Mutations in a minibinder against a cupin domain-containing protein

The target was a cupin domain-containing protein, or possibly one domain of it, with this sequence: MSSHPHLVHEPTLPWTEVTQGPRVSYRRKQLGAAAKGQKLGCSLMELAPGKHAFPLHFHLANEEAYFILSGTGCVRLGDTSLPVKAGDYVALPIGPTGAHQLVNDGTETLRYLAFSTMVEPDVMVYPDSKKVCVTAGSAPGGDKAARTLYTVLPLSAEVDYWSGEER

The site was a largely hydrophobic stretch of beta strands and neighboring loops. The starting design was a 65-residue minibinder: SQFSRLSREQLVEAIDQVERYQAFSAENGDPDDDDDPKSPNSVDGQLARSLLPRLQQALRDFDAQ

The two are predicted to dock like this:
Amino acid sequence: MSSHPHLVHEPTLPWTEVTQGPRVSYRRKQLGAAAKGQKLGCSLMELAPGKHAFPLHFHLANEEAYFILSGTGCVRLGDTSLPVKAGDYVALPIGPTGAHQLVNDGTETLRYLAFSTMVEPDVMVYPDSKKVCVTAGSAPGGDKAARTLYTVLPLSAEVDYWSGEER
Amino acid sequence: SQFSRLSREQLVEAIDQVERYQAFSAENGDPDDDDDPKSPNSVDGQLARSLLPRLQQALRDFDAQ
Repeated sequence: MSSHPHLVHEPTLPWTEVTQGPRVSYRRKQLGAAAKGQKLGCSLMELAPGKHAFPLHFHLANEEAYFILSGTGCVRLGDTSLPVKAGDYVALPIGPTGAHQLVNDGTETLRYLAFSTMVEPDVMVYPDSKKVCVTAGSAPGGDKAARTLYTVLPLSAEVDYWSGEER
Repeated sequence: SQFSRLSREQLVEAIDQVERYQAFSAENGDPDDDDDPKSPNSVDGQLARSLLPRLQQALRDFDAQ
């Protein structure tokens, strides 16, 4: 047990495990929440070989970052892809230059810290699947009980040039 | 609407996020590039034509209550 509410020893925390389809699988410890952090999110993340946690995306309000603890991977970042290894820090600013997806394309567990500002509302954009998500009430990854909006909408322009002109 | 649960302040902030991004991107645009905000198929163009009007309409609806 932690001897202080703002200090947490990560081995004492349980993993939350998520699987969605064949390529999304990760486990996470929300260190920031466990230590009662408010504006700065931090999670300990692990990806098995061949897996990723999230689709390629960027935020309009929240800056993120990764710090690689062990293993190797590939980060899609903006319009490029880069290998990553232990000791690498990856800044993920708002906007399309910070669009990102981290993939474990290696043979060992990829272990990293994921940081985020905790701002709401936030508009998240998914370039690969041409959709957008609007969240409010709590930041993405924040307290679900406080969430007042989490809605995913298609970006309609690819299917119909004049979509969004119905006003 | 999908946005009816937003407060006025949340609507204004979401609109501002999209508008700031579009204004910033437009300064460096190439109309023939899919990433160009003037292209109808770019992410910026899709935000301008899809999400932003829906948020703006939700704000107008909020103010008409």

Every structure and binding outcome described here came from computational prediction, and none was measured.

In the starting model, binder loop residues F3 and L6 rested on target L149, with F3 also reaching V134. Along binder helix 1, Q10 and E13 lay against target P121, and Q10 hydrogen-bonded to target E120. Binder Q17 touched target L60 and A61 and hydrogen-bonded to the backbone of P121 and V123, while binder Y21 covered target L60 and P96. From helix 2, V43 met target F58, Q46 met target L155, and L51 met target V123, V132 and V134. All mutations were in the binder, and each candidate was compared with the best design so far, the parent sequence.

Given A14L/R60E, the model expected greatly improved binding. In helix 1, A14 had only grazed target P121, whereas leucine settled against both P121 and V134. Position 60, in helix 2, had no stable target contact with either charge. Better filling of a hydrophobic space was the likelier explanation, although the mutations were not separated. This candidate became the parent sequence.

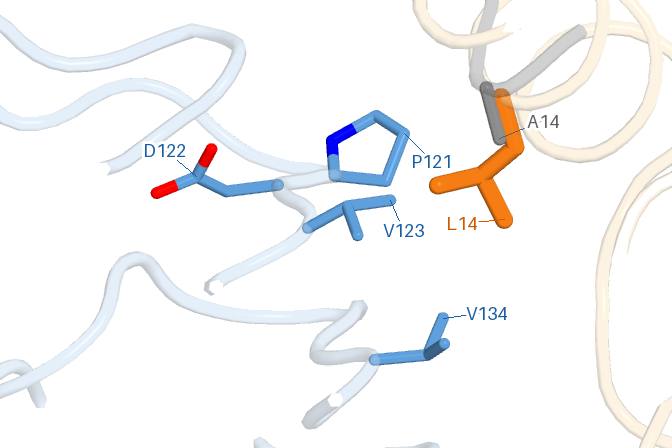
A14L is shown near target P121, D122, V123 and V134, with the old side chain gray, the new one orange and target residues blue. Dashes in these pictures mark polar contacts in a single prediction; some don't hold up in repeat predictions, and the text doesn't count them.

L6D/Q17V/Y21E appeared to impair predicted binding severely and was dropped. The binder could not be placed reliably. In the parent sequence, L6 had covered target L149, and Y21 target F58, L60 and P96, nonpolar surfaces that would probably suit carboxylates poorly. Valine also lacked the amide with which Q17 had bonded to the target backbone.

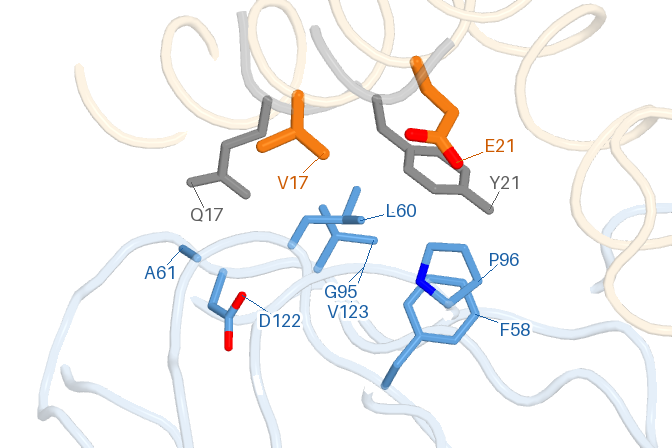
Q17V and Y21E are overlaid on the parent pose near target F58, L60, A61, P96 and V123.

Q2E/P40E/Q46R was evaluated, and the predicted effect on binding was about neutral. Binder Q2 had hydrogen-bonded to target T151, while E2 only brushed target L149 and L153. In helix 2, R46 kept the contact with target L155, bonded to its backbone and reached target K130. Loop position 40 made no lasting contact either way. The gain and loss may have canceled, and the parent sequence was kept.

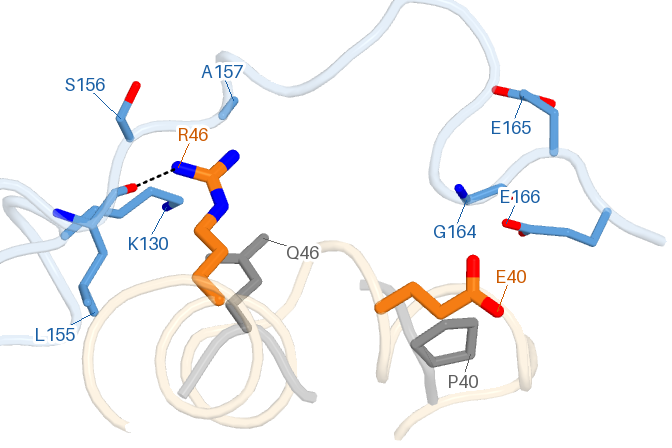
Q46R and P40E are shown with target residues including K130, L155 and E165.

Given R5K/Q10E/S25Q, the model expected diminished binding. Binder E10 still lay on target P121, but put a negative charge beside target E120, where glutamine had made a hydrogen bond. Binder K5 skimmed target T148 as arginine had, and Q25 gained only a faint contact with target P96. Charge repulsion seemed the most plausible cause, and the candidate was set aside.

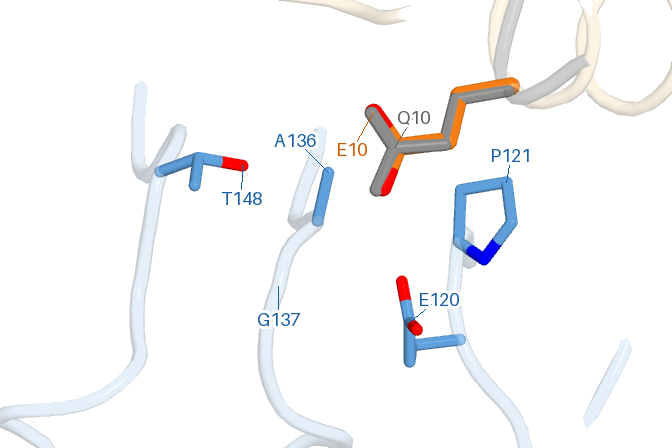
Q10E is shown with target E120, P121, A136, G137 and T148.

Q17L/L51V appeared to weaken predicted binding greatly. Binder L17 fitted against target L60 and A61, but its side chain could not hydrogen-bond to the backbone of P121 and V123. Binder L51 had sat on target V123 and V134, while the shorter valine scarcely reached V132, V134 and L153. Both losses probably mattered. New contacts from binder L47 to target V132 and from binder S50 to the target L155 backbone did not compensate, and the parent sequence stood.

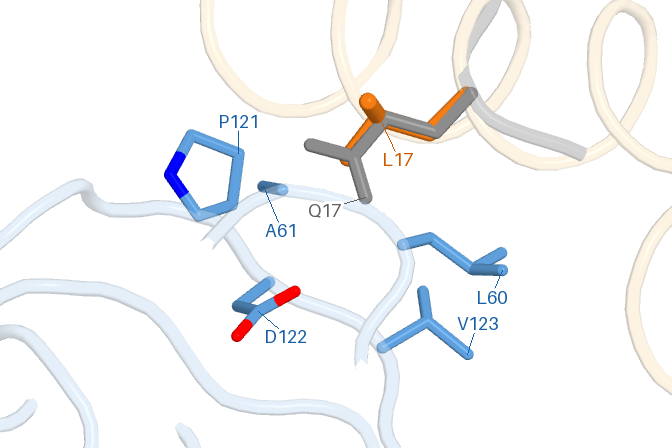
Q17L is shown with target L60, A61, P121, D122 and V123.

Q10E/V43P/L47K was evaluated, and the computed call was strongly unfavorable, so it was discarded. No dependable complex emerged. Binder V43 and L47 had both touched target L155 from helix 2. Proline may have disturbed the local backbone, lysine brought charge to a nonpolar contact, and E10 again risked repelling target E120.

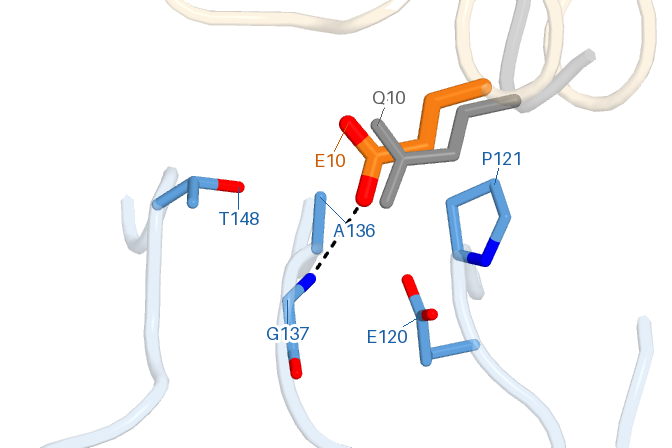
Q10E is shown beside target E120 and P121, with A136, G137 and T148 also drawn.

Given F24W/D32F, the model expected improved binding. Neither original residue had held a contact with the target. The larger W24 ring reached from helix 1 to target P96 and T97, and loop residue F32 nestled among target L56, F58, P96, A99 and P127. Binder P31 also gained contact with target P96. Wider coverage around that target loop may have helped, though neither mutation could be credited alone. This became the parent sequence.

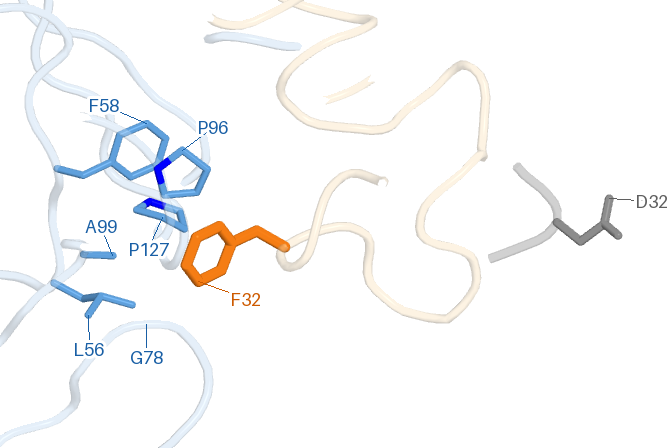
D32F is shown near target L56, F58, P96, A99 and P127, with the old binder overlaid on the new pose.

L6K/L14S/S50R appeared to impair modelled binding severely and was not kept. With no trustworthy placement, only the old contacts offered clues: binder L6 on target L149, L14 on target P121 and V134, and S50 on target V159. Exchanging both leucines for charged or small polar residues probably removed useful hydrophobic packing.

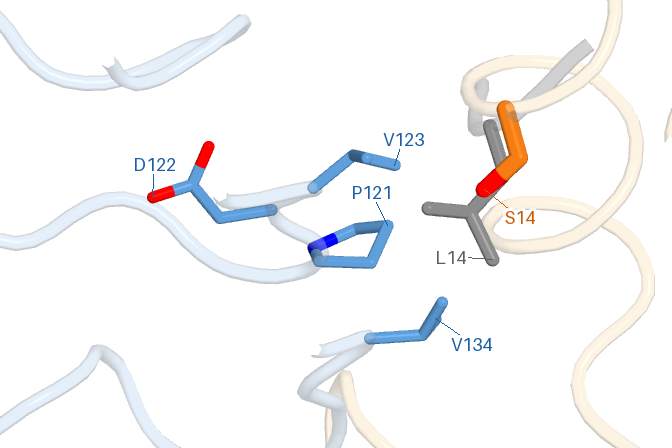
L14S is overlaid on the parent pose near target P121, D122, V123 and V134.

E13N/Q17Y was evaluated, and the prediction was strongly unfavorable, leaving the parent sequence in place. The binding arrangement was uncertain. Binder E13 had leaned on target P121, and Q17 had bonded to the target backbone at P121 and V123. A bulky tyrosine seemed unlikely to reproduce the geometry of that amide, although the shorter N13 could also have contributed.

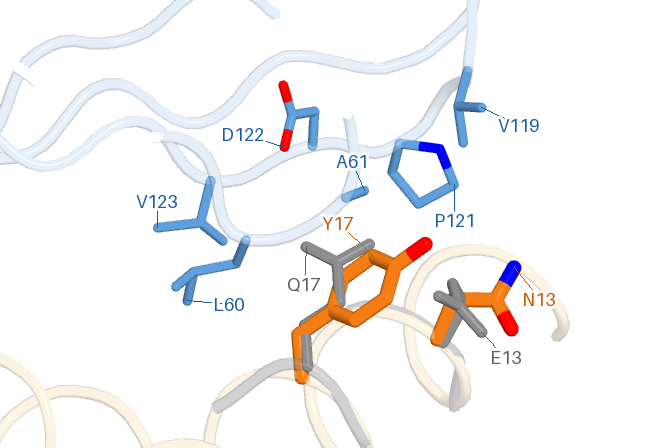
Q17Y and E13N are overlaid on the parent pose near target L60, A61, P121 and V123.

Given L6F/R54L, the model expected greatly diminished binding and could not position the binder with confidence. Binder L6 had rested on target L149, while R54, in helix 2, had only grazed target L153 and V159. A rigid ring may have fitted poorly, or the helix may have needed its charged residue, but these contacts did not explain so large a loss. Neither mutation was retained.

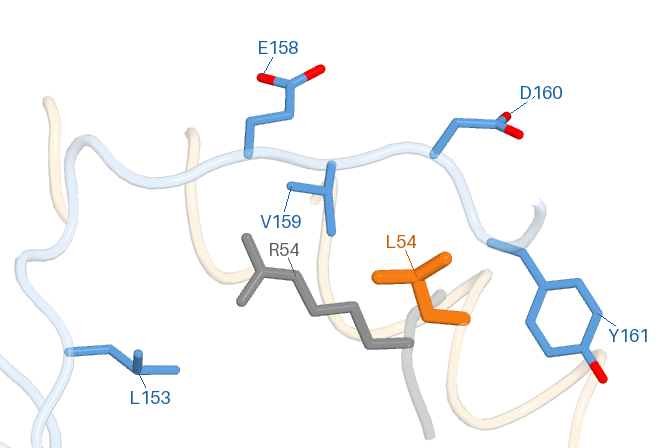
R54L is shown with target L153, E158, V159, D160 and Y161.

L14I/F32Y/V43P appeared to reduce predicted binding sharply and was rejected. Binder I14 still met target P121 and V134, Y32 lost the nonpolar contacts phenylalanine had made, and P43 remained marginal near target K130 and L155. The binder shifted, bringing its D44 to target V125 and P127 and its L47 to target K131. Meanwhile P31 left target P96, and L51 left target V123 and V134. That loss of strand packing may have been costly, but the shift could not be traced to one mutation.

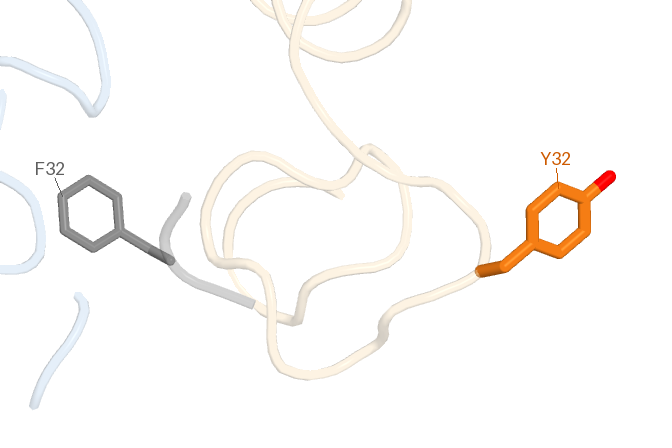
F32Y is shown with the old binder overlaid on the new pose and no target residue near enough to draw.

L6H/L51F was evaluated, and the call on predicted binding was strongly unfavorable. No reliable pose was found. Histidine offered a more polar partner for target L149, and phenylalanine may have been too bulky where binder L51 had fitted against target V123 and V134. The parent sequence was unchanged.

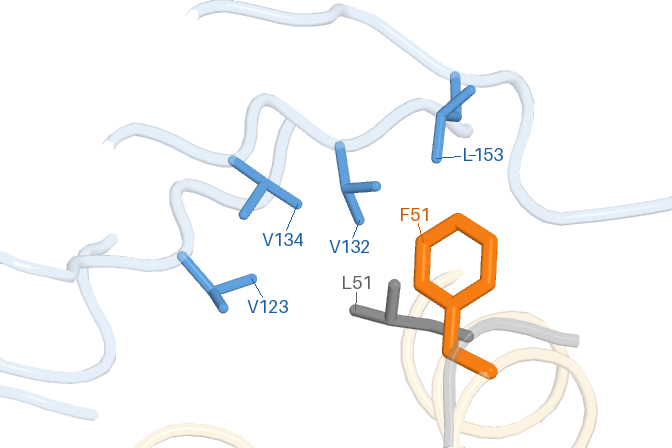
L51F is overlaid on the parent pose near target V123, V132, V134 and L153.

Given L6W/Q17N/F32L, the model expected much weaker binding, and the candidate was dropped. Its pose was unresolved. Asparagine kept the amide of Q17 but was one carbon shorter, perhaps too short to reach the target backbone. Tryptophan may have crowded target L149, and the effect of leucine replacing the ring beside target F58 and P96 could not be separated.

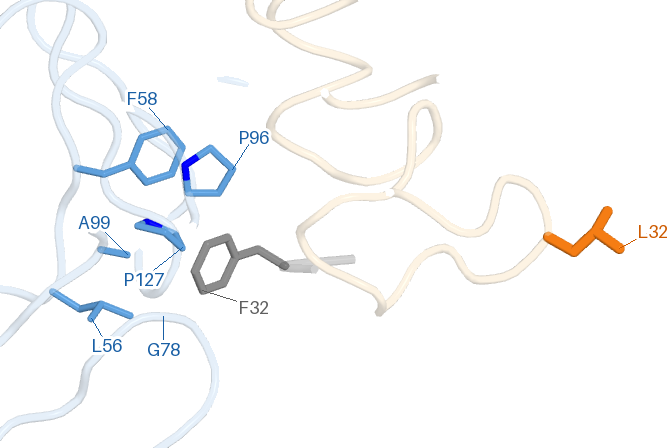
F32L is overlaid on the parent pose near target L56, F58, P96, A99 and P127.

E13Q/F32D/D44N appeared to improve predicted binding. Binder Q13 kept the contact with target P121, and the restored D32 gave up all the packing of F32. In helix 2, N44 lay against target F58 and P127, where aspartate had made no stable contact. The pose shifted: binder L14 reached target D122, P37 reached target D79 and K38 reached target T97, while P31 left target P96. Neutral amides may have suited these nonpolar surfaces better than carboxylates, though no mutation was isolated. F32 was evidently dispensable in this setting, and the candidate became the parent sequence.

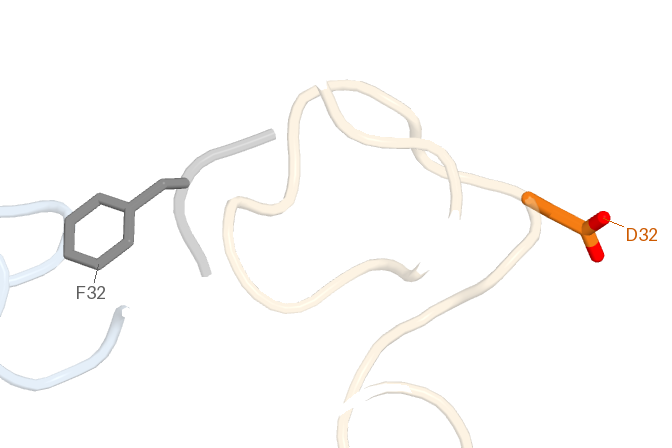
F32D is shown with the old binder overlaid on the new pose and no target residue within drawing distance.

V18I/Y21L/P37Y was evaluated, and the computed call was unfavorable. Binder I18 remained marginal near target L60, and L21 kept the partners of Y21. Loop residue Y37 traded target D79 for F58, G78, P96, A99 and P127, and bonded to the P96 backbone. Binder K38 formed a salt bridge with target D79, and L47 reached target V132. However, binder D36 brought like charge near target D79, and binder F3, L14 and Q17 lost target V134, D122 and A61, respectively. These costs, or the smaller side chain at 21, may have outweighed the gains, and the candidate was not kept.

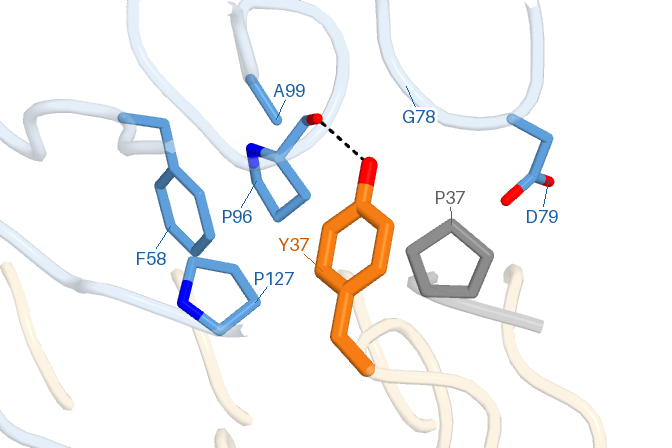
P37Y is shown with target F58, G78, D79, P96, A99 and P127.

Given L6F/Q10F/L47M, the model expected greatly diminished binding, and the parent sequence stood. No credible placement was obtained. Binder F10 could not supply the hydrogen bond to target E120, and F6 again replaced the leucine on target L149. Methionine may also have altered the fit that L47 had against target K130, K131 and L155.

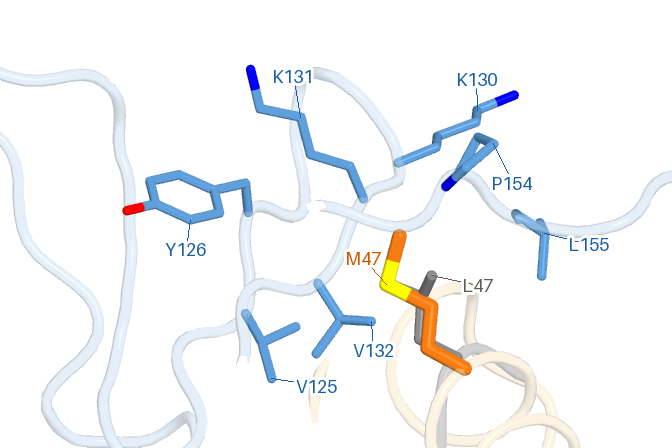
L47M is overlaid on the parent pose near target V125, K130, K131, V132 and L155.

The best design was the one produced by E13Q/F32D/D44N, which differed from the start by E13Q/A14L/F24W/D44N/R60E. It had a confidently modelled interface and was predicted to bind far better than the starting design. Its sequence was: SQFSRLSREQLVQLIDQVERYQAWSAENGDPDDDDDPKSPNSVNGQLARSLLPRLQQALEDFDAQ

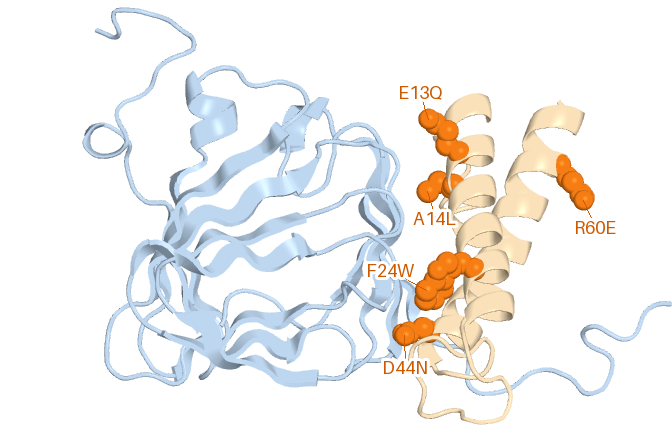
The final complex is shown with the target pale blue, the binder pale orange and side chains that differ from the start as orange spheres.

Overall, the predictions favored close hydrophobic packing combined with well-placed neutral amides, with the caveat that every candidate carried several mutations. Leucine was preferred at binder position 6 against target L149, at 14 against target P121 and V134, and at 51 against target V123 and V134. Glutamine was preferred at 10, beside target E120, and at 17, where it reached the target backbone. The favored design also set aromatic Y21 and W24 around target P96, neutral Q13 on target P121, N44 on target F58 and P127, and L47 against target K130, K131 and L155.

The predictions disfavored candidates that replaced binder L6 or Q17, even with similar residues, changed the size of L51, or exchanged L14 for serine or isoleucine. They also went against negative charge beside target E120 and proline at binder position 43. Extra aromatic contacts from the binder loop were no dependable route to better predicted binding, and preserving the packing and hydrogen bonds of the helices seemed to matter more.